# Side-chain substitutions in a nanobody against a Streptomyces peptide carrier protein

The target is a peptide carrier protein from Streptomyces. The site addressed here is largely helical: it combines hydrophobic side chains from several helices with an acidic stretch running into a loop, and with the charged C-terminal tail.

Target sequence: MSVPASVPASVPSAGPAAAQHTEHSVESLSGWLADRIALYLKRSPAEIVPSVPLAEYGLDSVAALSLCGDIEEDFDLVLEPTVAWDYPTVDALAGHLVEELRALARDAR

Starting nanobody (VHH) sequence: QLQLVESGGGLVQAGGSMRLSCAASRNLGYMRMGWHRQAPGKQRELVAKIIFDITNYADSVKGRFTISRDNTKNTVYLQMNSLKVEDTAVYYCAAEFRRSGETYWGQGTQVTVSS

A model of the two together, with the target as the first chain:
Amino acid sequence: MSVPASVPASVPSAGPAAAQHTEHSVESLSGWLADRIALYLKRSPAEIVPSVPLAEYGLDSVAALSLCGDIEEDFDLVLEPTVAWDYPTVDALAGHLVEELRALARDAR
Amino acid sequence: QLQLVESGGGLVQAGGSMRLSCAASRNLGYMRMGWHRQAPGKQRELVAKIIFDITNYADSVKGRFTISRDNTKNTVYLQMNSLKVEDTAVYYCAAEFRRSGETYWGQGTQVTVSS
């Protein structure tokens, strides 16, 4: 198996603007996720802590599937069926989704 | 059925600015939208792409062009600054649906940069 094209954890020549865009994208997507999850749980978005596993909020499998469907539709993504288990917090999921979106944005097509 | 309508093209002097708009007939969420251009006798080329709030640009326009999205108006924009004669082309808006493989194109708007 070839090593996936990995971006080094630090990109020393990226410059401040690129790093700021990545941070803003993760923050924005985390907000979107928190808002959507809060709707499914019938809670305020402020109650959703991005570092806490979603299962601890009682997000059931129906809501998790609905969330994945919303993500796929709004962002035109194809998600692995295991994504909510692989990235079980708002922060982890947002980070993963931003990586997917950045890869799509770099595609010449 | 999706329709894309470009507007804002025209004649502009080199060094000038122009903003193109692409109005979609329905809400597209945060999906992949882009601007392409085709100069006479050349192949259509990608100019700018936006997915969510993440953007990418052709090297020839980086620093001069900015793509943006206003979902409240179902509209994508291309702000073109420091225009060069080489930017003369028909500019096309595109919406790409990766999951279905469909791509929708507008009819294009002419941009002409005079020296």

Residues are numbered sequentially along each chain, without an antibody numbering scheme, and CDR1 to CDR3 are the nanobody's binding loops. All structures and effects described here come from computation, and none from experiment. Each step modifies the running best, which is initially the starting design.

## Step 1: Phe52Asp

The Phe52Asp variant is predicted to bind far less strongly than the starting design and is set aside. In CDR2, Phe52 rests against the target's Ser25, Ser28, Leu29, Phe75 and Leu101, whereas the aspartate variant cannot be placed on the target with confidence. A short, charged side chain probably leaves this largely hydrophobic patch unfilled and is costly to bury.

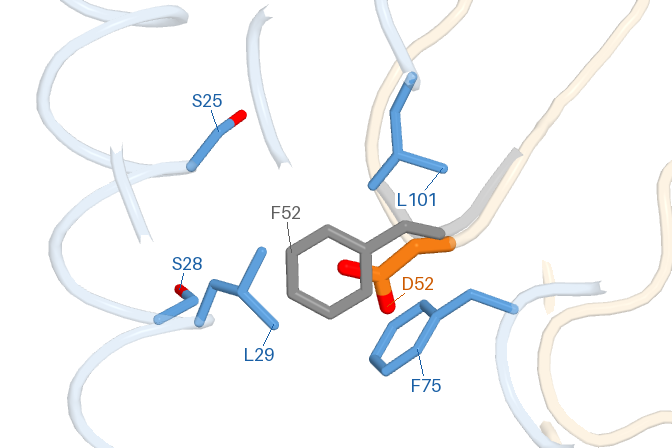
Phe52Asp laid onto the earlier pose, with the old side chain in gray, the new one in orange, and target residues Ser25, Ser28, Leu29, Phe75 and Leu101 in blue. Here and below, any dashes link polar atoms that lie close in one sampled model; the text follows the consensus of the predictions, so the two can differ.

## Step 2: Phe52Gln

With Phe52Gln, the binder is expected to grip the target far worse, so phenylalanine stays. Again no reliable binding arrangement emerges. Glutamine is neutral and longer than aspartate, which suggests that charge alone does not account for the previous loss: a polar amide also seems a poor partner for the target's Leu29, Phe75 and Leu101.

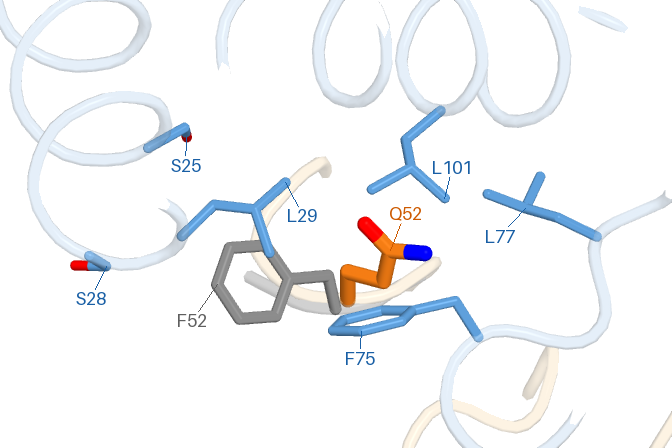
Phe52Gln laid onto the earlier pose, near target residues Leu29, Phe75, Leu77 and Leu101.

## Step 3: Asp53Leu

Were the binder to take on Asp53Leu, the predicted result would be an improvement in binding, and this variant becomes the running best. Asp53 lies against the target's Ser25 and hydrogen-bonds to it. Leucine gives up that bond and only grazes the target's Ser28, but the binder's neighbouring Ile54 gains contact with target Val98. The benefit may come from this adjustment, or from removing a charge beside the hydrophobic patch.

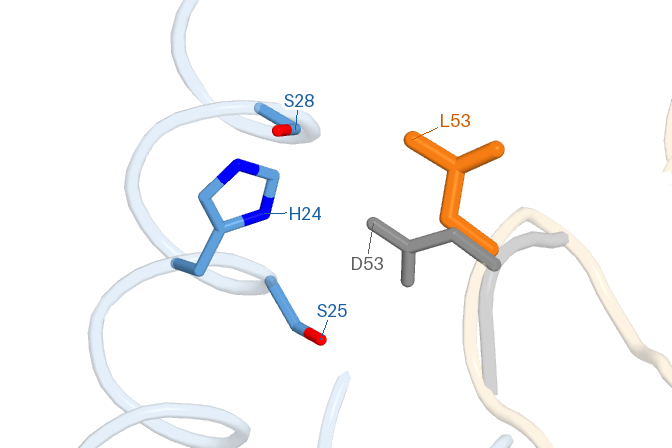
Asp53Leu with target residues His24, Ser25 and Ser28.

## Step 4: Ile51Thr

In the model, the Ile51Thr variant binds far less strongly than the running best, and it is not kept. Ile51 sits against Leu101, Leu104 and Ala105 on the target's last helix; with threonine, the complex has no dependable geometry. Threonine preserves the branching of isoleucine but is smaller and carries a hydroxyl, so it probably covers this nonpolar surface poorly.

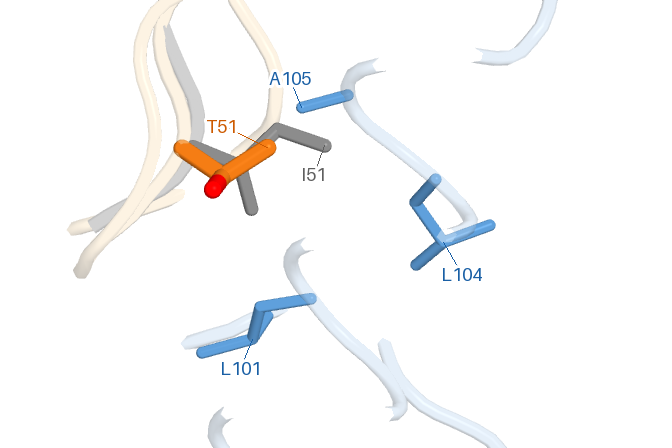
Ile51Thr laid onto the earlier pose, with target residues Leu101, Leu104 and Ala105.

## Step 5: Arg32Pro

With Arg32Pro, the computed grip on the target is about the same, and the running best is unchanged. In this design Arg32, in CDR1, only brushes the target's Leu104 and Asp107. Proline instead meets target Asp76, as does the binder's Met31, while binder Leu46 reaches target Ala108. These new contacts may simply offset what the arginine provides.

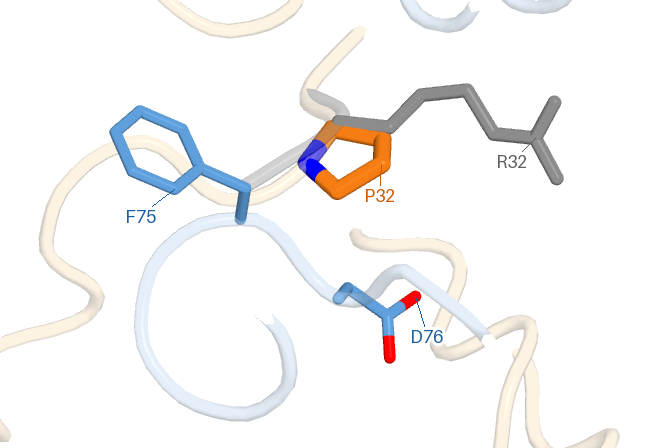
Arg32Pro with target residues Phe75 and Asp76, the old binder laid onto the new pose.

## Step 6: Arg98Tyr

Taking on Arg98Tyr would bring a large predicted loss of binding, so the substitution is dropped. Arg98, in CDR3, hydrogen-bonds through its backbone to the target's Asp76 and leans on target Leu104. The tyrosine variant finds no convincing placement, perhaps because a rigid ring cannot fit where a flexible chain does.

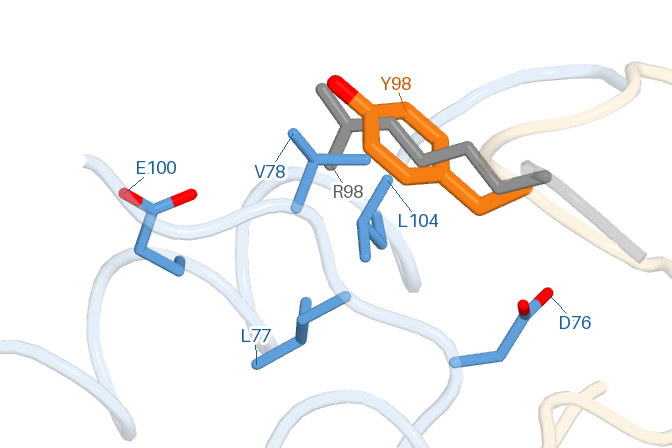
Arg98Tyr laid onto the earlier pose, with target residues Asp76, Leu77, Val78, Glu100 and Leu104.

## Step 7: Tyr30Arg + Met31Val + Ser100Leu

The Tyr30Arg + Met31Val + Ser100Leu variant is predicted to bind less strongly than the running best and is not carried forward. Like tyrosine, Arg30 forms a backbone-to-backbone hydrogen bond with the target's Asp74 and contacts its Phe75, and it adds a salt bridge to Asp74. Val31, however, loses the backbone bond that Met31 makes to the same aspartate. Binder position 100 has no steady contact before or after. The lost bond may outweigh the salt bridge, although the three effects cannot be separated.

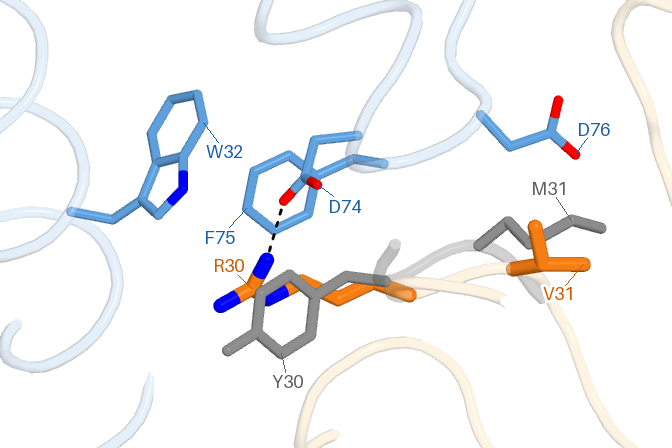
Tyr30Arg and Met31Val with target residues Trp32, Asp74, Phe75 and Asp76.

## Step 8: Phe52Leu

With Phe52Leu, the modelled grip is far worse, and Phe52 is retained. Its ring lies among the target's Ser28, Leu29, Phe75 and Leu101, and without it the binder's position becomes uncertain. Since leucine is also nonpolar, hydrophobicity alone appears insufficient; the size and flat face of the ring probably matter too.

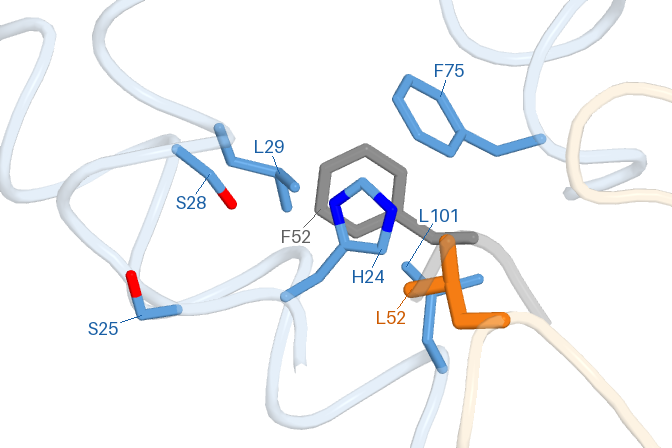
Phe52Leu among target residues Ser28, Leu29, Phe75 and Leu101.

## Step 9: Ile51Met

Were the binder to adopt Ile51Met, a large loss of binding would be expected, so isoleucine remains. Its contacts with the target's Leu101, Leu104 and Ala105 give way to a poorly defined complex. Methionine is hydrophobic but unbranched and flexible. Taken with threonine, it suggests that this position depends on both the shape and the nonpolar character of isoleucine.

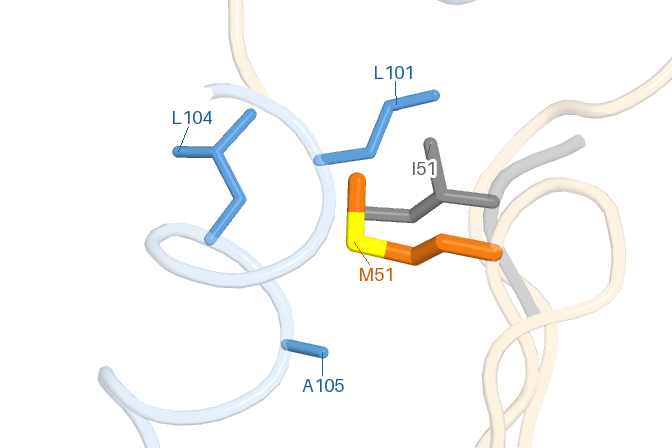
Ile51Met with target residues Leu101, Leu104 and Ala105.

## Step 10: Gly29Leu

It seems from the prediction that the Gly29Leu variant binds far less strongly than the running best, which stands. Gly29, in CDR1, makes only glancing contact with the target's Asp74, and the leucine variant has no reliable bound position. There may be little room for a side chain, or the loop may need a backbone conformation that favors glycine.

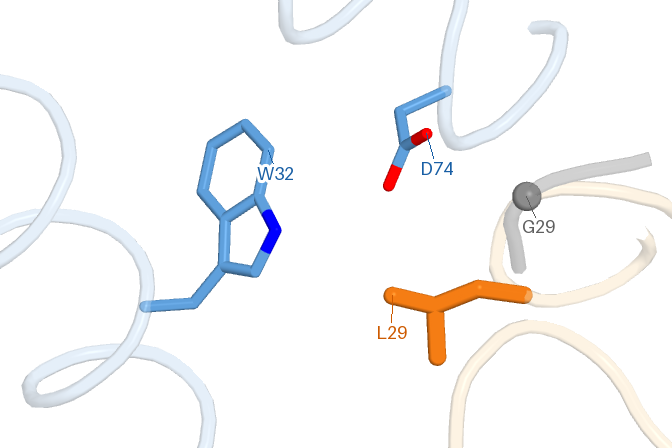
Gly29Leu laid onto the earlier pose, with target residues Trp32 and Asp74.

## Step 11: Gly29Phe

With Gly29Phe, the binder is predicted to hold the target far worse, and glycine is again kept. In place of the light contact with target Asp74, no trustworthy arrangement is found. An aromatic side chain thus fares like an aliphatic one, consistent with a limit on space or loop geometry.

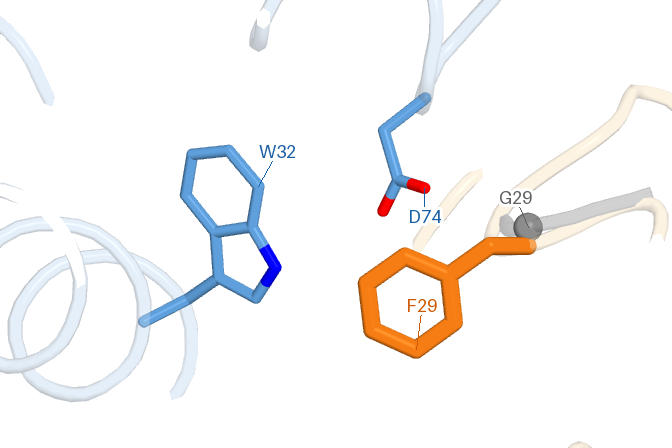
Gly29Phe laid onto the earlier pose, with target residues Trp32 and Asp74.

## Step 12: Glu96Asn

Adopting Glu96Asn brings a computed improvement in binding, and it joins Asp53Leu in the running best. At this CDR3 position, glutamate and asparagine both make only marginal contact with the target's Asp76 and Arg109, so the contacts do not explain the gain. Reduced charge repulsion near Asp76 is one possibility.

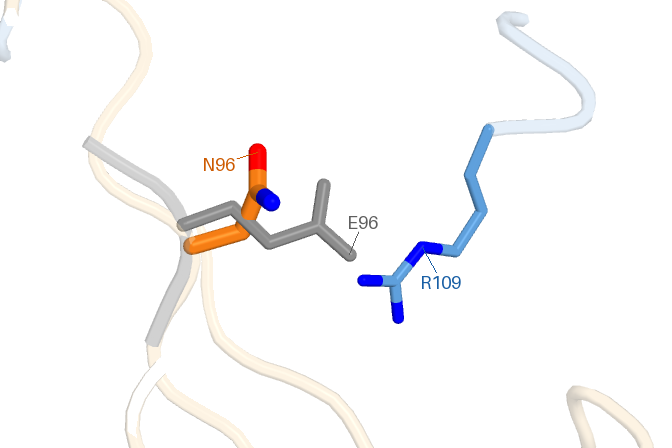
Glu96Asn with target residue Arg109.

## Step 13: Leu28Thr + Tyr30Thr + Thr103Val

The Leu28Thr + Tyr30Thr + Thr103Val variant is expected to bind far less strongly than the running best and is discarded. Binder positions 28 and 103 lose their faint contacts with target Asp74 and Arg109, respectively. Thr30 touches the target's Trp32, Asp74 and Phe75 and bonds to the Asp74 backbone, but lacks the backbone-to-backbone pairing of Tyr30. Elsewhere, the binder's Met31 loses its bond to Asp74, and its Ile51 and Ile54 part from target Leu101 and Ser25. The disturbance appears to extend across CDR1 and CDR2, though no single substitution can be blamed.

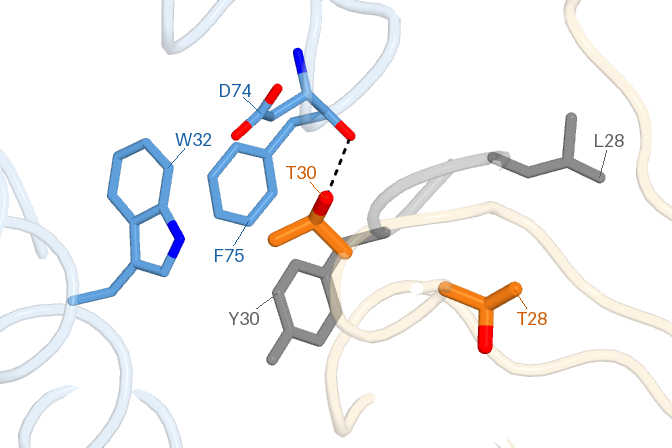
Tyr30Thr and Leu28Thr with target residues Trp32, Asp74 and Phe75.

## Step 14: Tyr30Phe + Phe52Met + Thr103Arg

With Tyr30Phe + Phe52Met + Thr103Arg, the predicted grip is far worse, and none of the three is kept. Beforehand, Tyr30 engages target Asp74 and Phe75, Phe52 occupies the hydrophobic patch, and Thr103 skims target Arg109. Afterwards the binder cannot be positioned reliably. Loss of the Phe52 ring is a plausible cause given the earlier replacements, but this step does not isolate it.

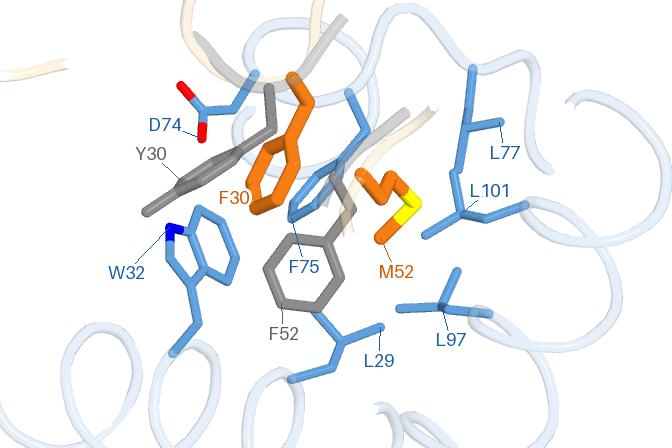
Phe52Met and Tyr30Phe laid onto the earlier pose, near target residues Leu29, Trp32, Asp74, Phe75 and Leu101.

## Step 15: Tyr30Asn

Were the binder to take on Tyr30Asn, its modelled binding would improve, and the substitution enters the running best. Asn30 preserves the backbone pairing with the target's Asp74 and the contact with its Phe75, and adds another hydrogen bond to Asp74. Binder Ile54 loses contact with target Ser25. Unlike the variants carrying Arg30 or Thr30, this one leaves the backbone bond of binder Met31 intact, so the small amide probably reinforces the existing pairing.

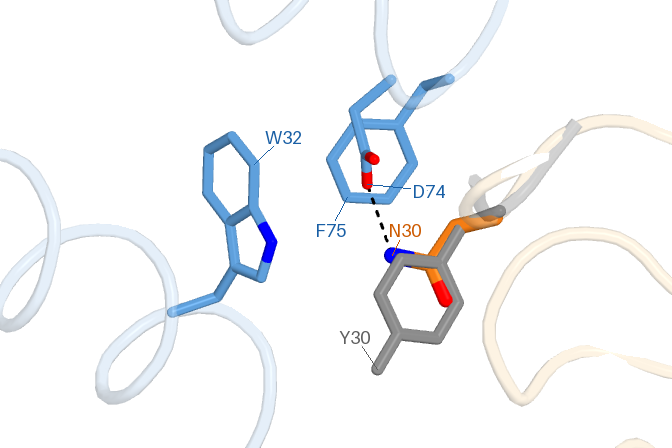
Tyr30Asn with target residues Trp32, Asp74 and Phe75.

## Step 16: Asn56Glu

The Asn56Glu variant is computed to bind about as strongly as the running best and is not adopted. Asn56, in CDR2, touches the target's Ala105 and hydrogen-bonds to its backbone. Glutamate keeps the contact but exchanges the bond for a salt bridge with target Arg106, apparently an even trade.

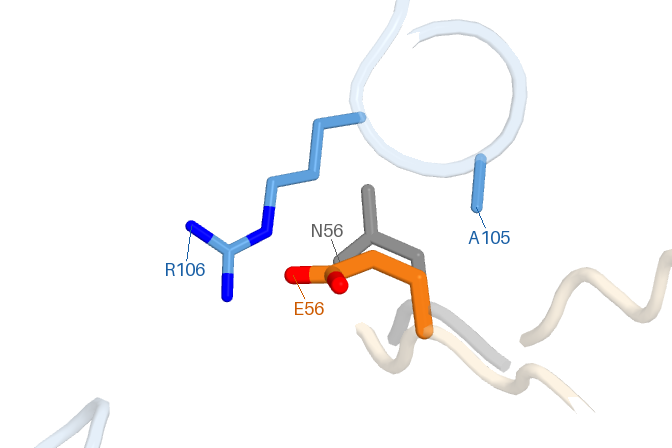
Asn56Glu with target residues Ala105 and Arg106.

## Step 17: Leu53Ile + Phe97Leu + Arg98Leu

With Leu53Ile + Phe97Leu + Arg98Leu, the binder is predicted to grip the target better, and all three are carried forward. Where Leu53 only skims the target's His21, His24, Ser25 and Ser28, Ile53 settles against Ser25, as does binder Ile54 once more. Leu97 lies against target Asp76, which Phe97 scarcely reaches. Leu98 retains the backbone bond to Asp76 and the contact with target Leu104, so neither requires arginine's charge. A closer overall fit may explain the gain, which belongs to the three together.

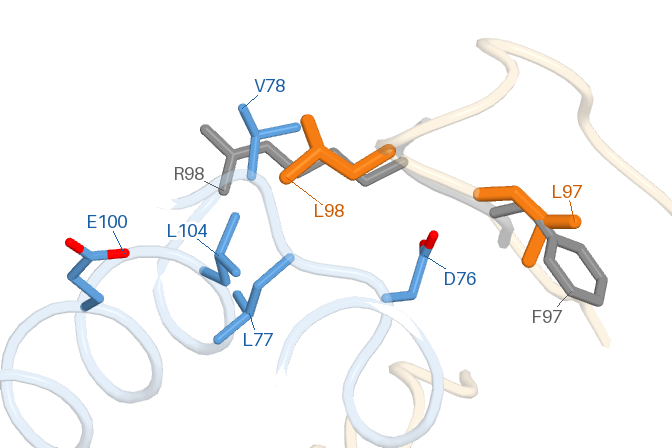
Arg98Leu and Phe97Leu with target residues Asp76, Leu77, Val78, Glu100 and Leu104.

## Step 18: Arg32Tyr

Taking on Arg32Tyr would cause a large predicted loss of binding, so arginine stays. In the running best, Arg32 now hydrogen-bonds to the backbone of target Leu104 and forms a salt bridge with target Asp107. Tyrosine merely brushes these residues and Arg109. The binder's Met31 also loses its bond to target Asp74, and its Lys49 loses bonds to the backbone of target Leu104 and Arg109. Binder Arg99 gains salt bridges to target Glu73 and Asp76 and a contact with Val78, evidently without compensating. Proline may have been tolerated in step 5 because arginine was then only loosely engaged, or because it is more compact than tyrosine.

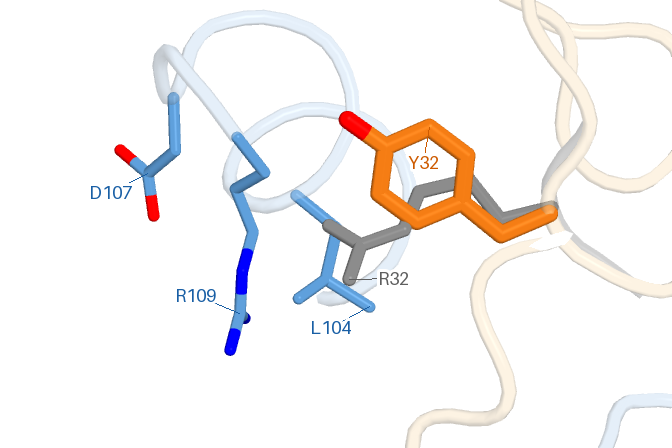
Arg32Tyr with target residues Leu104, Asp107 and Arg109.

## The resulting design

The best design overall is that of step 17, carrying Tyr30Asn + Asp53Ile + Glu96Asn + Phe97Leu + Arg98Leu. It is predicted to bind far better than the starting nanobody, and its interface is modelled with confidence.

Final sequence: QLQLVESGGGLVQAGGSMRLSCAASRNLGNMRMGWHRQAPGKQRELVAKIIFIITNYADSVKGRFTISRDNTKNTVYLQMNSLKVEDTAVYYCAANLLRSGETYWGQGTQVTVSS

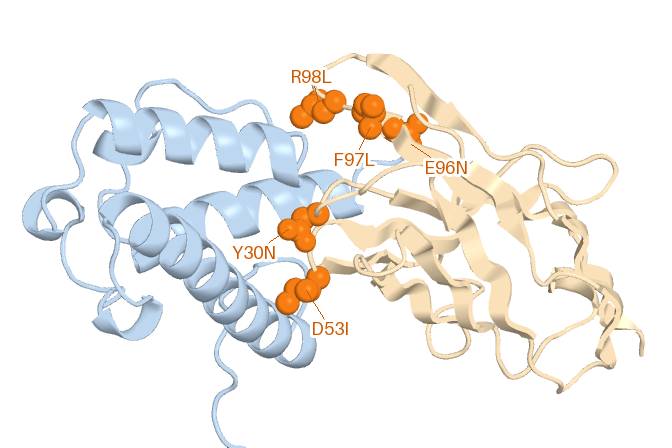
The whole final complex, with the target in pale blue, the binder in pale orange, and side chains that differ from the start as orange spheres.

## What the target asks of a binder

The predictions favor a hydrophobic centre in CDR2: an aromatic Phe52 against the target's Leu29, Phe75 and Leu101, and a branched, nonpolar Ile51 against its Leu101, Leu104 and Ala105. Binder Ile54 extends this surface, and position 53 does better with an aliphatic side chain than with aspartate.

Around that centre, they favor polar anchors. Binder positions 30 and 31 pair with the backbone of target Asp74, with asparagine preferred at 30. The binder's Arg32 and Lys49 hold the target's C-terminal end, while position 56 accepts asparagine or glutamate. In CDR3, asparagine is preferred to glutamate at 96, and leucines at 97 and 98, tested only alongside Ile53, suit the surface around target Asp76 and Leu104.

The predictions argue against replacing the binder's Ile51 or Phe52, even conservatively, against bulky side chains at 29, and against tyrosine at 32 or 98. New salt bridges bring no net predicted gain in the variants that also lose hydrogen bonds to the target's backbone.